Tuning a minibinder against a TipAS domain protein

The target is a TipAS antibiotic-recognition domain-containing protein from Liquorilactobacillus hordei, or possibly one domain of it. Its binding site is mostly helical, with nonpolar side chains set among charged ones and a few loop residues.

Target sequence: MEKYQQKIKQKIKDLTETKEMLTQFLTGRSLIDVIKLKEPLRSFEEQYDTEAMLRYSKAREQQTYIQNNSKSNADEIKKQLENIFKKIAILSSAQLPTEMGIQNEIDKLYQLLFKIMGCSLKIFAAIGKEYVVDQRFVSFFEKYGVKDYPEYLATAMKYYVEVKGRE

Starting minibinder, 66 residues: MEEAFELLYSLEDRVSHNPELYPVWQRTLDTIKEIEKTEPDEEDAVEVALILVAFFESVIAAIRNE

This is the structural model for those sequences.
């Protein structure tokens, strides 16, 4: 009888914690803090998947470039940039800059900059280096609330270029 | 929008001799022209154009440090 009630109480506690996590997310609190409480770090197998995804994406890069070259829209560009940086910021407390969730967003950033600026992988890495030293970018990235976010981004972009450059 | 164009054109001479950078300058300029044509709302268009110029300036700064 008592043991049964303890199991029910534990399940209520687990559901309450899940509800609190979702509530904090819906009220605009940092998803990074909420994810840290609930999700473990990504496994070594996911790092392998990240490398495979990056190699495969080189073949897809030319198809995406052709589709994207015919369209440019300020509102869409702004939304894509904001979504990419928000999502990386959310994941950054739980993932290393080299993990698949982060690298998938970095790939989106590269594809966007390739579309709107025509930047090469070398130039993409150079842009990442400047996030750390250019005060305009340092100030811009402060709104995401991640400590050393420019350094995190630069590391992620450098790894991306290193992996895609092996092909 | 005039500010973004003025800034980007001011950088042309610095990059016109660089075969890696000049195509990037040209594509950036074309994108800003496309934004001007398709987005009569100045606020978002100007913001994005200035962000693109800042991205391009960061490329120049990175090359200078090499």
């Amino acid at each position: 009888m008592e043991k049964y009630q303890q199991k029910i109480k534990q399940k209520i506690k687990d559901l309450t914690e899940t509800k609190e996590m979702l509530t904090q997310f819906l009220t605009g609190r940092s998803l990074i803090d909420v994810i840290k409480l609930k999700e473990p770090l990504r496994s070594f197998e996911e790092q392998y998947d990240t490398e495979a995804m990056l190699r495969y994406s080189k073949a897809r890069e030319q198809q995406t470039y052709i589709q994207n070259n015919s369209k440019s829209n300020a509102d869409e560009i702004k939304k894509q940039l904001e979504n990419i940086f928000k999502k990386i910021a959310i994941l950054s407390s739980a993932q290393l800059p080299t993990e698949m969730g982060i690298q998938n967003e970095i790939d989106k950033l590269y594809q966007l900059l390739f579309k709107i600026m025509g930047c090469s992988l070398k130039i993409f890495a150079a842009i990442g280096k400047e996030y750390v030293v250019d005060q305009r970018f340092v100030s811009f990235f402060e709104k995401y609330g991640v400590k050393d976010y420019p350094e995190y981004l630069a590391t992620a972009m450098k790894y991306y270029v290193e992996v895609k450059g092996r092909e | 929008m005039e500010e973004a164009f003025e800034l980007l054109y001011s950088l042309e001479d610095r990059v016109s001799h660089n075969p890696e950078l000049y195509p990037v300058w040209q594509r950036t300029l074309d994108t800003i022209k496309e934004i001007e044509k398709t987005e009569p709302d100045e606020e978002d268009a100007v913001e994005v154009a200035l962000i693109l110029v800042a991205f391009f300036e960061s490329v120049i700064a990175a090359i200078r440090n090499e």

The binder meets the site mainly through its second and third helices. Helix 2 lies against target Ile116 and Met117, while helix 3 runs from target Ala74 and Lys78, past Leu81 and Phe137, to Ala126 and Glu130. All structures and outcomes here are computed, not measured. Each mutant is made from the current lead, the best design so far, and its changes are dropped unless it takes over that role.

Modelling the first mutant, Arg27Tyr with Glu34Leu, Ile35Tyr and Ala61His, places it below the starting design. Binder Arg27, on helix 2, normally hydrogen-bonds to the backbone of target Lys115 and rests against Met117. Tyrosine may be unable to do the same, but with four changes and no reliable model of the complex, the cause stays open.

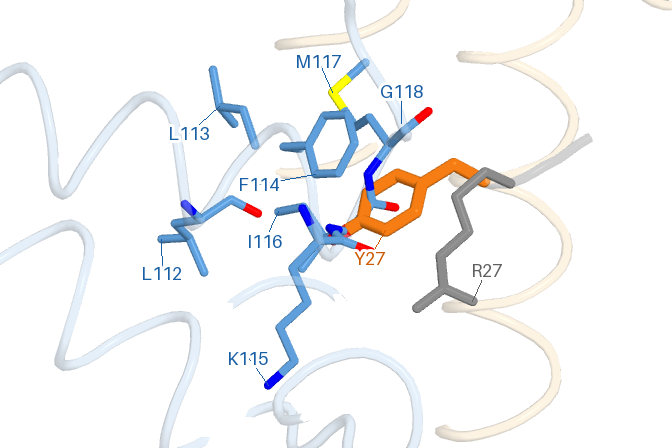
Arg27Tyr overlaid on the earlier pose near target Lys115, Ile116 and Met117, with the old side chain gray, the new one orange and target residues blue. In every panel, a dashed line is a polar contact in that particular model; the text follows the consensus of the predictions, so the two can differ.

Versus the current lead, Glu57Arg is predicted to be the weaker binder. Binder Glu57, on helix 3, forms a salt bridge with target Arg136. The mutant cannot be placed with confidence, but the likely trouble is that an attraction becomes a repulsion between two arginines.

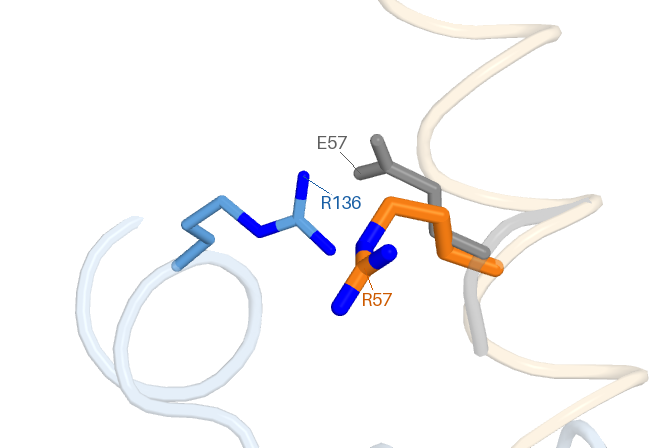
Glu57Arg overlaid on the earlier pose beside target Arg136.

As a variant of the current lead, Arg27Asp with Glu39Leu, Glu47Thr and Ala61Ser is expected to bind more weakly. It removes both the arginine that reaches the target backbone and the salt bridge from binder Glu47 to target Lys78. Either loss could matter, and no dependable structure emerges to separate them.

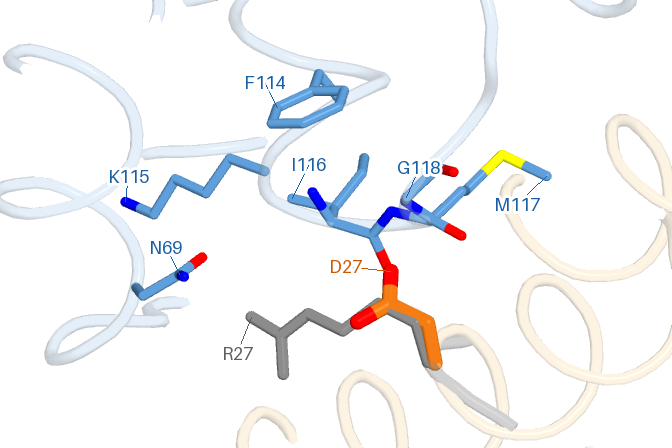
Arg27Asp overlaid on the earlier pose near target Lys115 and Met117.

In the Asp44Asn mutant, the modelled interaction is strengthened. Binder Asp44, early in helix 3, pairs with target Lys78 but also sits near the negative Asp75. Asparagine is similar in size, neutral, and only grazes these residues, so relief from repulsion apparently outweighs the lost salt bridge. This mutant becomes the current lead.

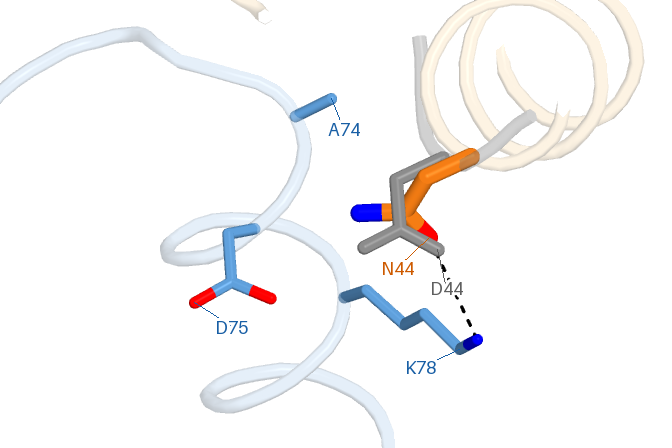
Asp44Asn with target Ala74, Asp75 and Lys78.

Calculation puts Thr38His with Ser58His below the current lead. Binder Ser58, on helix 3, lies against target Glu130; histidine also reaches Phe137 and hydrogen-bonds to Asp134 and Arg136. Position 38 remains marginal, and binder Glu39 loses touch with target Ala74. The contacts, mostly gains, do not explain the decline.

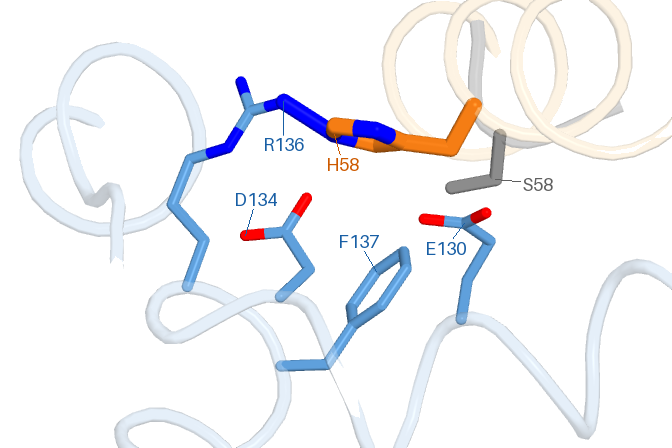
Ser58His with target Glu130, Asp134, Arg136 and Phe137, the old binder overlaid on the new pose.

Against the current lead, the mutant carrying Glu20Tyr, Arg27Lys, Glu34Arg and Ala62Gly is predicted to bind less well. Binder Lys27 keeps the charge and the contact with target Met117, but not the hydrogen bond to the Lys115 backbone. Binder Arg34 leaves target Ser72, Gly62 has no side chain to set against target Ala126, and the binder shifts. Several small losses may be adding up.

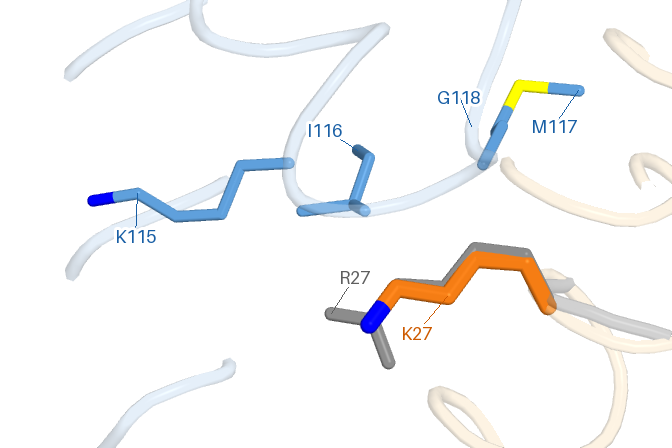
Arg27Lys with target Lys115, Met117 and Gly118, the old binder overlaid on the new pose.

Ala62Arg is computed to be about as effective a binder as the current lead. Near the end of helix 3, alanine touches target Ala126. Arginine adds a salt bridge to target Glu130 and a hydrogen bond to the Lys129 backbone, and the binder moves. The cost of ordering a long, flexible side chain may cancel these gains, and the change is not kept.

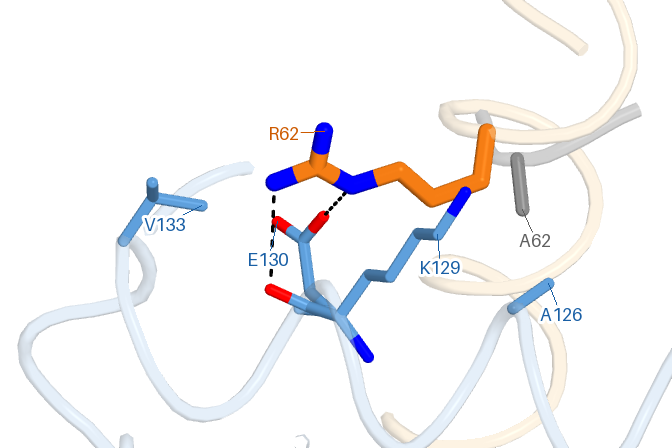
Ala62Arg with target Ala126, Lys129 and Glu130, the old binder overlaid on the new pose.

With Ala62Gln and Ile63Val, the predicted interaction grows stronger. Binder Gln62 lies along target Ala126 and Lys129 and hydrogen-bonds to Glu130, while binder Asn44 gains a hydrogen bond to target Asp75. Position 63 has no lasting contact before or after, making glutamine the likelier contributor, though neither change is tested alone. Both carry forward.

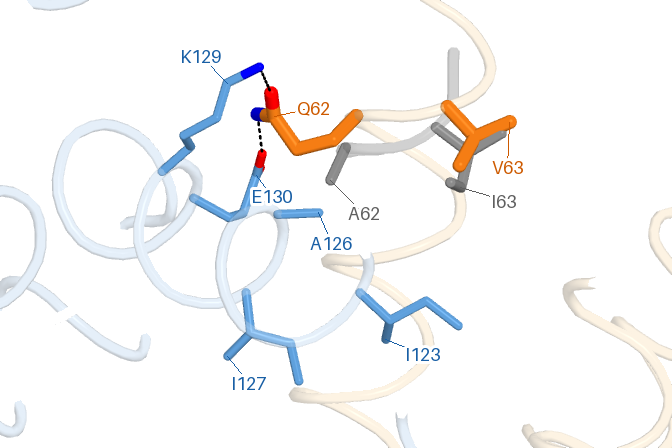
Ala62Gln and Ile63Val with target Ala126, Lys129 and Glu130.

Modelling Ile51Phe places it below the current lead. In the middle of helix 3, isoleucine only brushes target Leu81, whereas phenylalanine presses against Leu81, Phe137 and Phe140. However, the binder shifts, and its Phe55, one turn along, loses target Ile127 and Tyr131. Two bulky rings may be more than this surface can seat together.

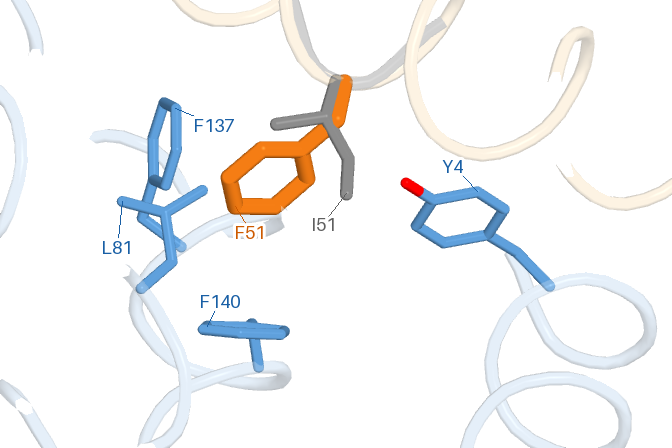
Ile51Phe with target Leu81, Phe137 and Phe140, the old binder overlaid on the new pose.

Versus the current lead, Arg27Asp with Glu34Met is predicted to be a far weaker binder. In the lead, these helix 2 residues hydrogen-bond to the target backbone at Lys115 and Ser72, respectively. No trustworthy pose results, but aspartate cannot donate a hydrogen bond as arginine does, and methionine is a poor substitute for glutamate as an acceptor.

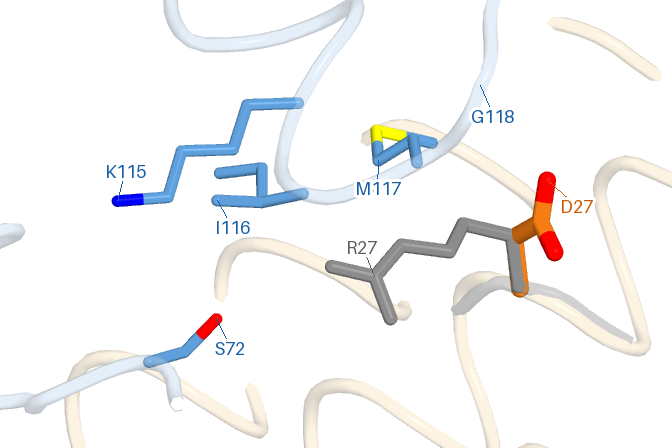
Arg27Asp overlaid on the earlier pose near target Lys115, Met117 and Gly118.

As a variant of the current lead, Val24His with Arg27Glu is expected to bind much more weakly. Binder Val24 and Arg27 both cover target Met117. The mutant's placement is uncertain, but a polar ring probably suits methionine less than valine does, and an acid is a poor partner for backbone carbonyls.

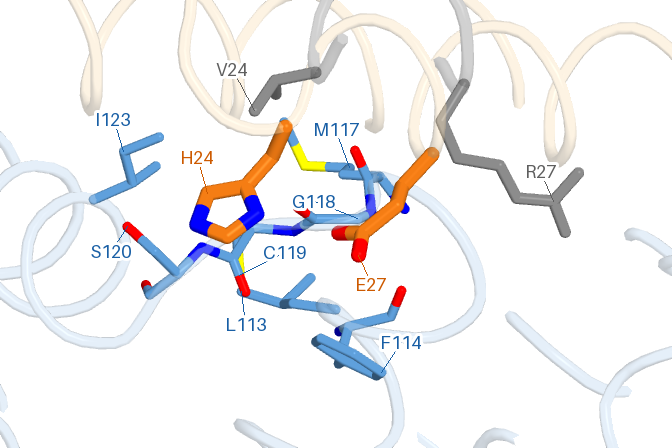
Arg27Glu and Val24His overlaid on the earlier pose near target Met117, Gly118 and Ile123.

In the mutant with Thr28Met and Ala54Asp, the computed interaction is greatly weakened. Binder Thr28 skims target Ile116 and Met117, and binder Ala54 sits against target Phe137. Forcing a charge against that ring is plausibly costly, though without a reliable structure, crowding by the new methionine is also possible.

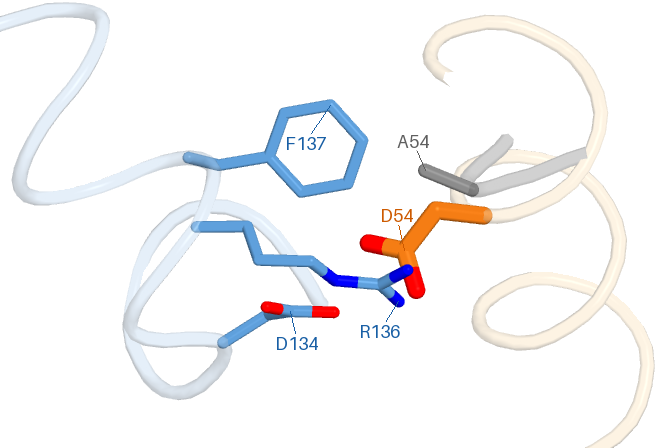
Ala54Asp overlaid on the earlier pose near target Asp134, Arg136 and Phe137.

Calculation puts Ile51Phe with Phe55Leu above the current lead. Binder Phe51 again reaches target Leu81, Phe137 and Phe140. The smaller Leu55 keeps target Met117 and Phe137 while giving up Leu113, Ile127 and Tyr131, and the backbone of binder Ala54 gains a hydrogen bond to target Arg136. Since Ile51Phe alone is a setback, leucine turns the result around, perhaps by making room for the new ring. The pair joins the current lead.

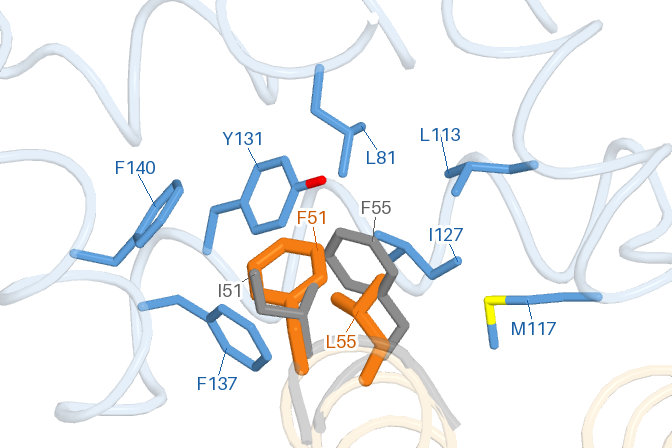
Phe55Leu and Ile51Phe with target Leu81, Met117, Phe137 and Phe140.

Beside the current lead, the mutant carrying Glu34Asp, Ala54Ser, Leu55Ala and Ser58Pro is predicted to be much the weaker binder. Binder Ala55 no longer reaches target Met117, and the shorter Asp34 loses the hydrogen bond to target Ser72. Binder Pro58 still touches target Glu130, but proline lacks the backbone hydrogen that a helix needs and may distort helix 3.

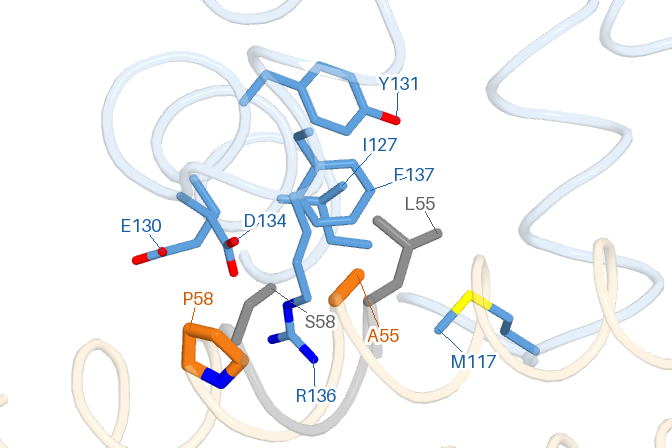
Leu55Ala and Ser58Pro with target Met117, Ile127, Glu130 and Phe137.

Glu20Gln with Val63Ala is computed to bind far less well than the current lead. Binder Glu20, in the loop before helix 2, forms a salt bridge with target Lys122, whereas neutral glutamine finds no stable partner. Position 63 stays peripheral, but binder Ile35 loses target Ala74 and the backbone bond to target Arg136 disappears. The lost charge pair is a reasonable suspect, although it is not isolated.

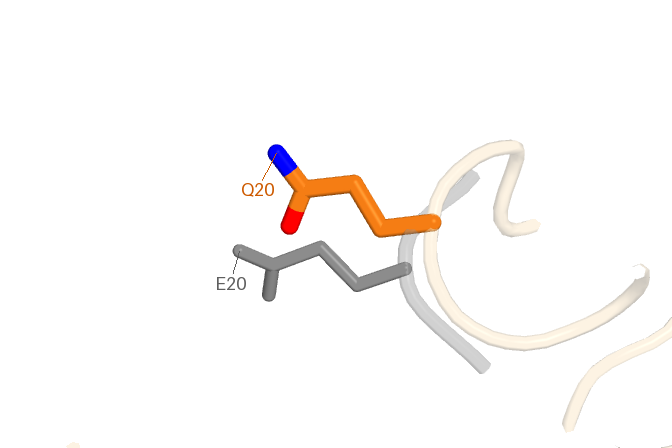
Glu20Gln, the old binder overlaid on the new pose, with no target residue near enough to draw.

With Leu7Arg, Glu39Gln, Ala54Leu and Ser58Ala, the modelled interaction is strengthened. Binder Gln39, in a loop, touches target Ala74 and hydrogen-bonds to Asp75, where glutamate has no steady contact; this echoes the acid-to-amide change at position 44. Binder Leu54 trades a backbone hydrogen bond for packing against target Arg136 and Phe137, and Ala58 also meets that ring. Binder Arg7, on helix 1, brings a like charge near target Arg136 and may simply be tolerated. All four carry forward as a set.

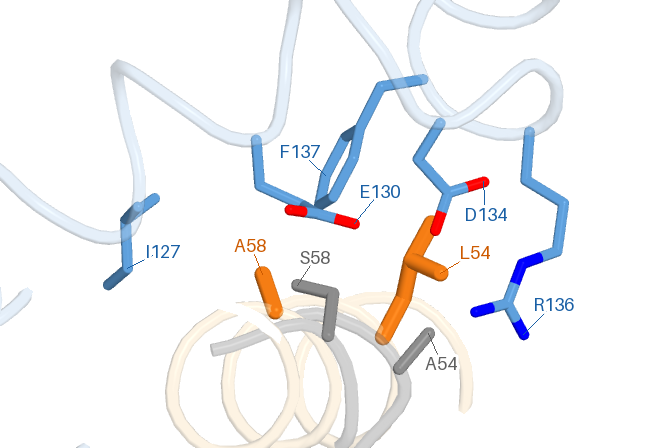
Ser58Ala and Ala54Leu with target Glu130, Arg136 and Phe137.

Modelling Leu55Arg with Gln62Glu places it far below the current lead. No convincing complex is found, but both changes look chemically unfavorable. Arginine puts a charge where leucine nestles between target Met117 and Phe137, and glutamate replaces a hydrogen-bond partner of target Glu130 with a like charge.

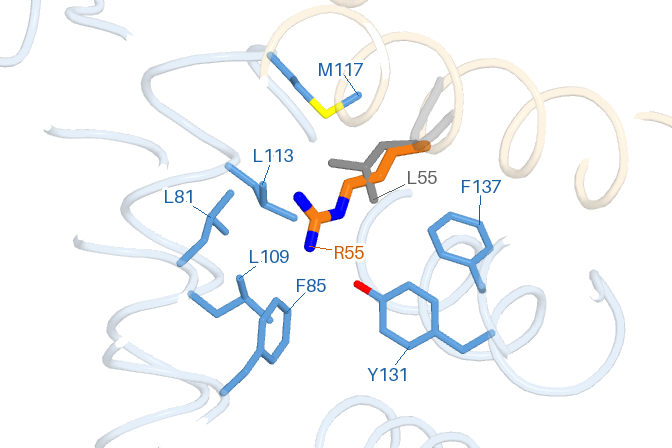
Leu55Arg overlaid on the earlier pose near target Leu81, Leu113, Met117 and Phe137.

Versus the current lead, the mutant with Glu34Asp, Asn44Lys, Glu47Lys and Leu54Ile is predicted to be far weaker. Binder Lys44 gains a salt bridge to target Asp75 but gives up asparagine's hydrogen bonds to Asp75 and Lys78, and binder Lys47 loses the salt bridge to that same lysine. Binder Ile54 keeps leucine's partners, while Asp34 slips off target Lys71. Two new positive charges near target Lys78 may account for much of the damage.

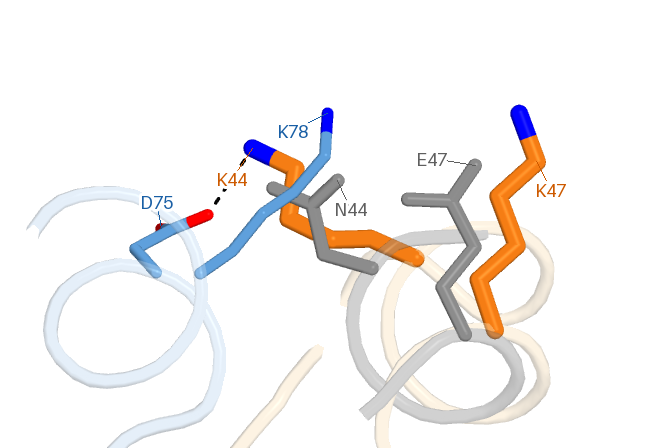
Asn44Lys and Glu47Lys with target Asp75 and Lys78.

As a variant of the current lead, Glu6Arg with Glu34Asn is expected to bind about equally well. Position 6, on helix 1, has no regular target contact with either side chain. Binder Asn34 stays against target Lys71 and adds a hydrogen bond to the Ser72 backbone, apparently to little net benefit. Neither change is kept.

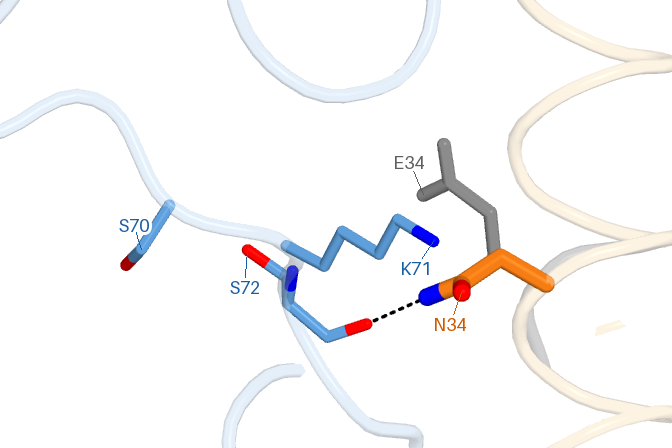
Glu34Asn with target Ser70, Lys71 and Ser72.

The best design overall therefore carries Leu7Arg, Glu39Gln, Asp44Asn, Ile51Phe, Ala54Leu, Phe55Leu, Ser58Ala, Ala62Gln and Ile63Val. It is predicted to bind far better than the start, and its interface is modelled with confidence.

Final sequence: MEEAFERLYSLEDRVSHNPELYPVWQRTLDTIKEIEKTQPDEENAVEVALFLVLLFEAVIAQVRNE

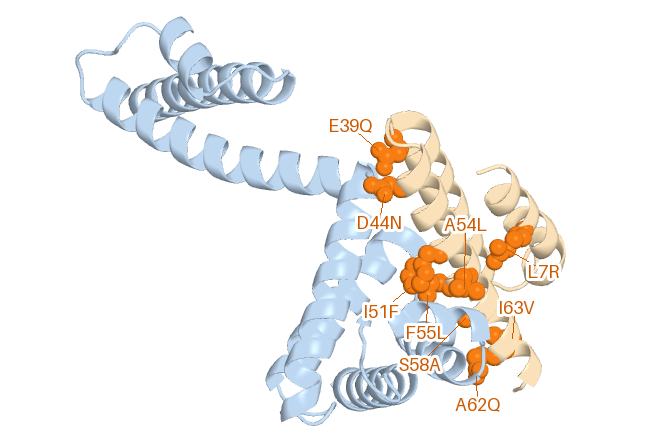
The whole final complex, with the target pale blue, the binder pale orange and side chains that differ from the start as orange spheres.

Against this target, the predictions favor a nonpolar face on helix 3 with side chains sized to fit together. Binder Phe51, Leu54, Leu55 and a small Ala58 surround target Phe137, with phenylalanine at 51 favored alongside leucine at 55. On helix 2, they favor keeping Val24 and Arg27 over target Met117. Every mutant that replaces this arginine fares worse, though always in company with other changes.

Around that core, the predictions favor neutral amides at binder positions 39, 44 and 62, facing target Asp75 and Glu130, and acids at 20, 47 and 57, facing target Lys122, Lys78 and Arg136. They argue against charges at binder positions 54 and 55, proline within helix 3, phenylalanines at both 51 and 55, and reversing the charge of a salt-bridging residue.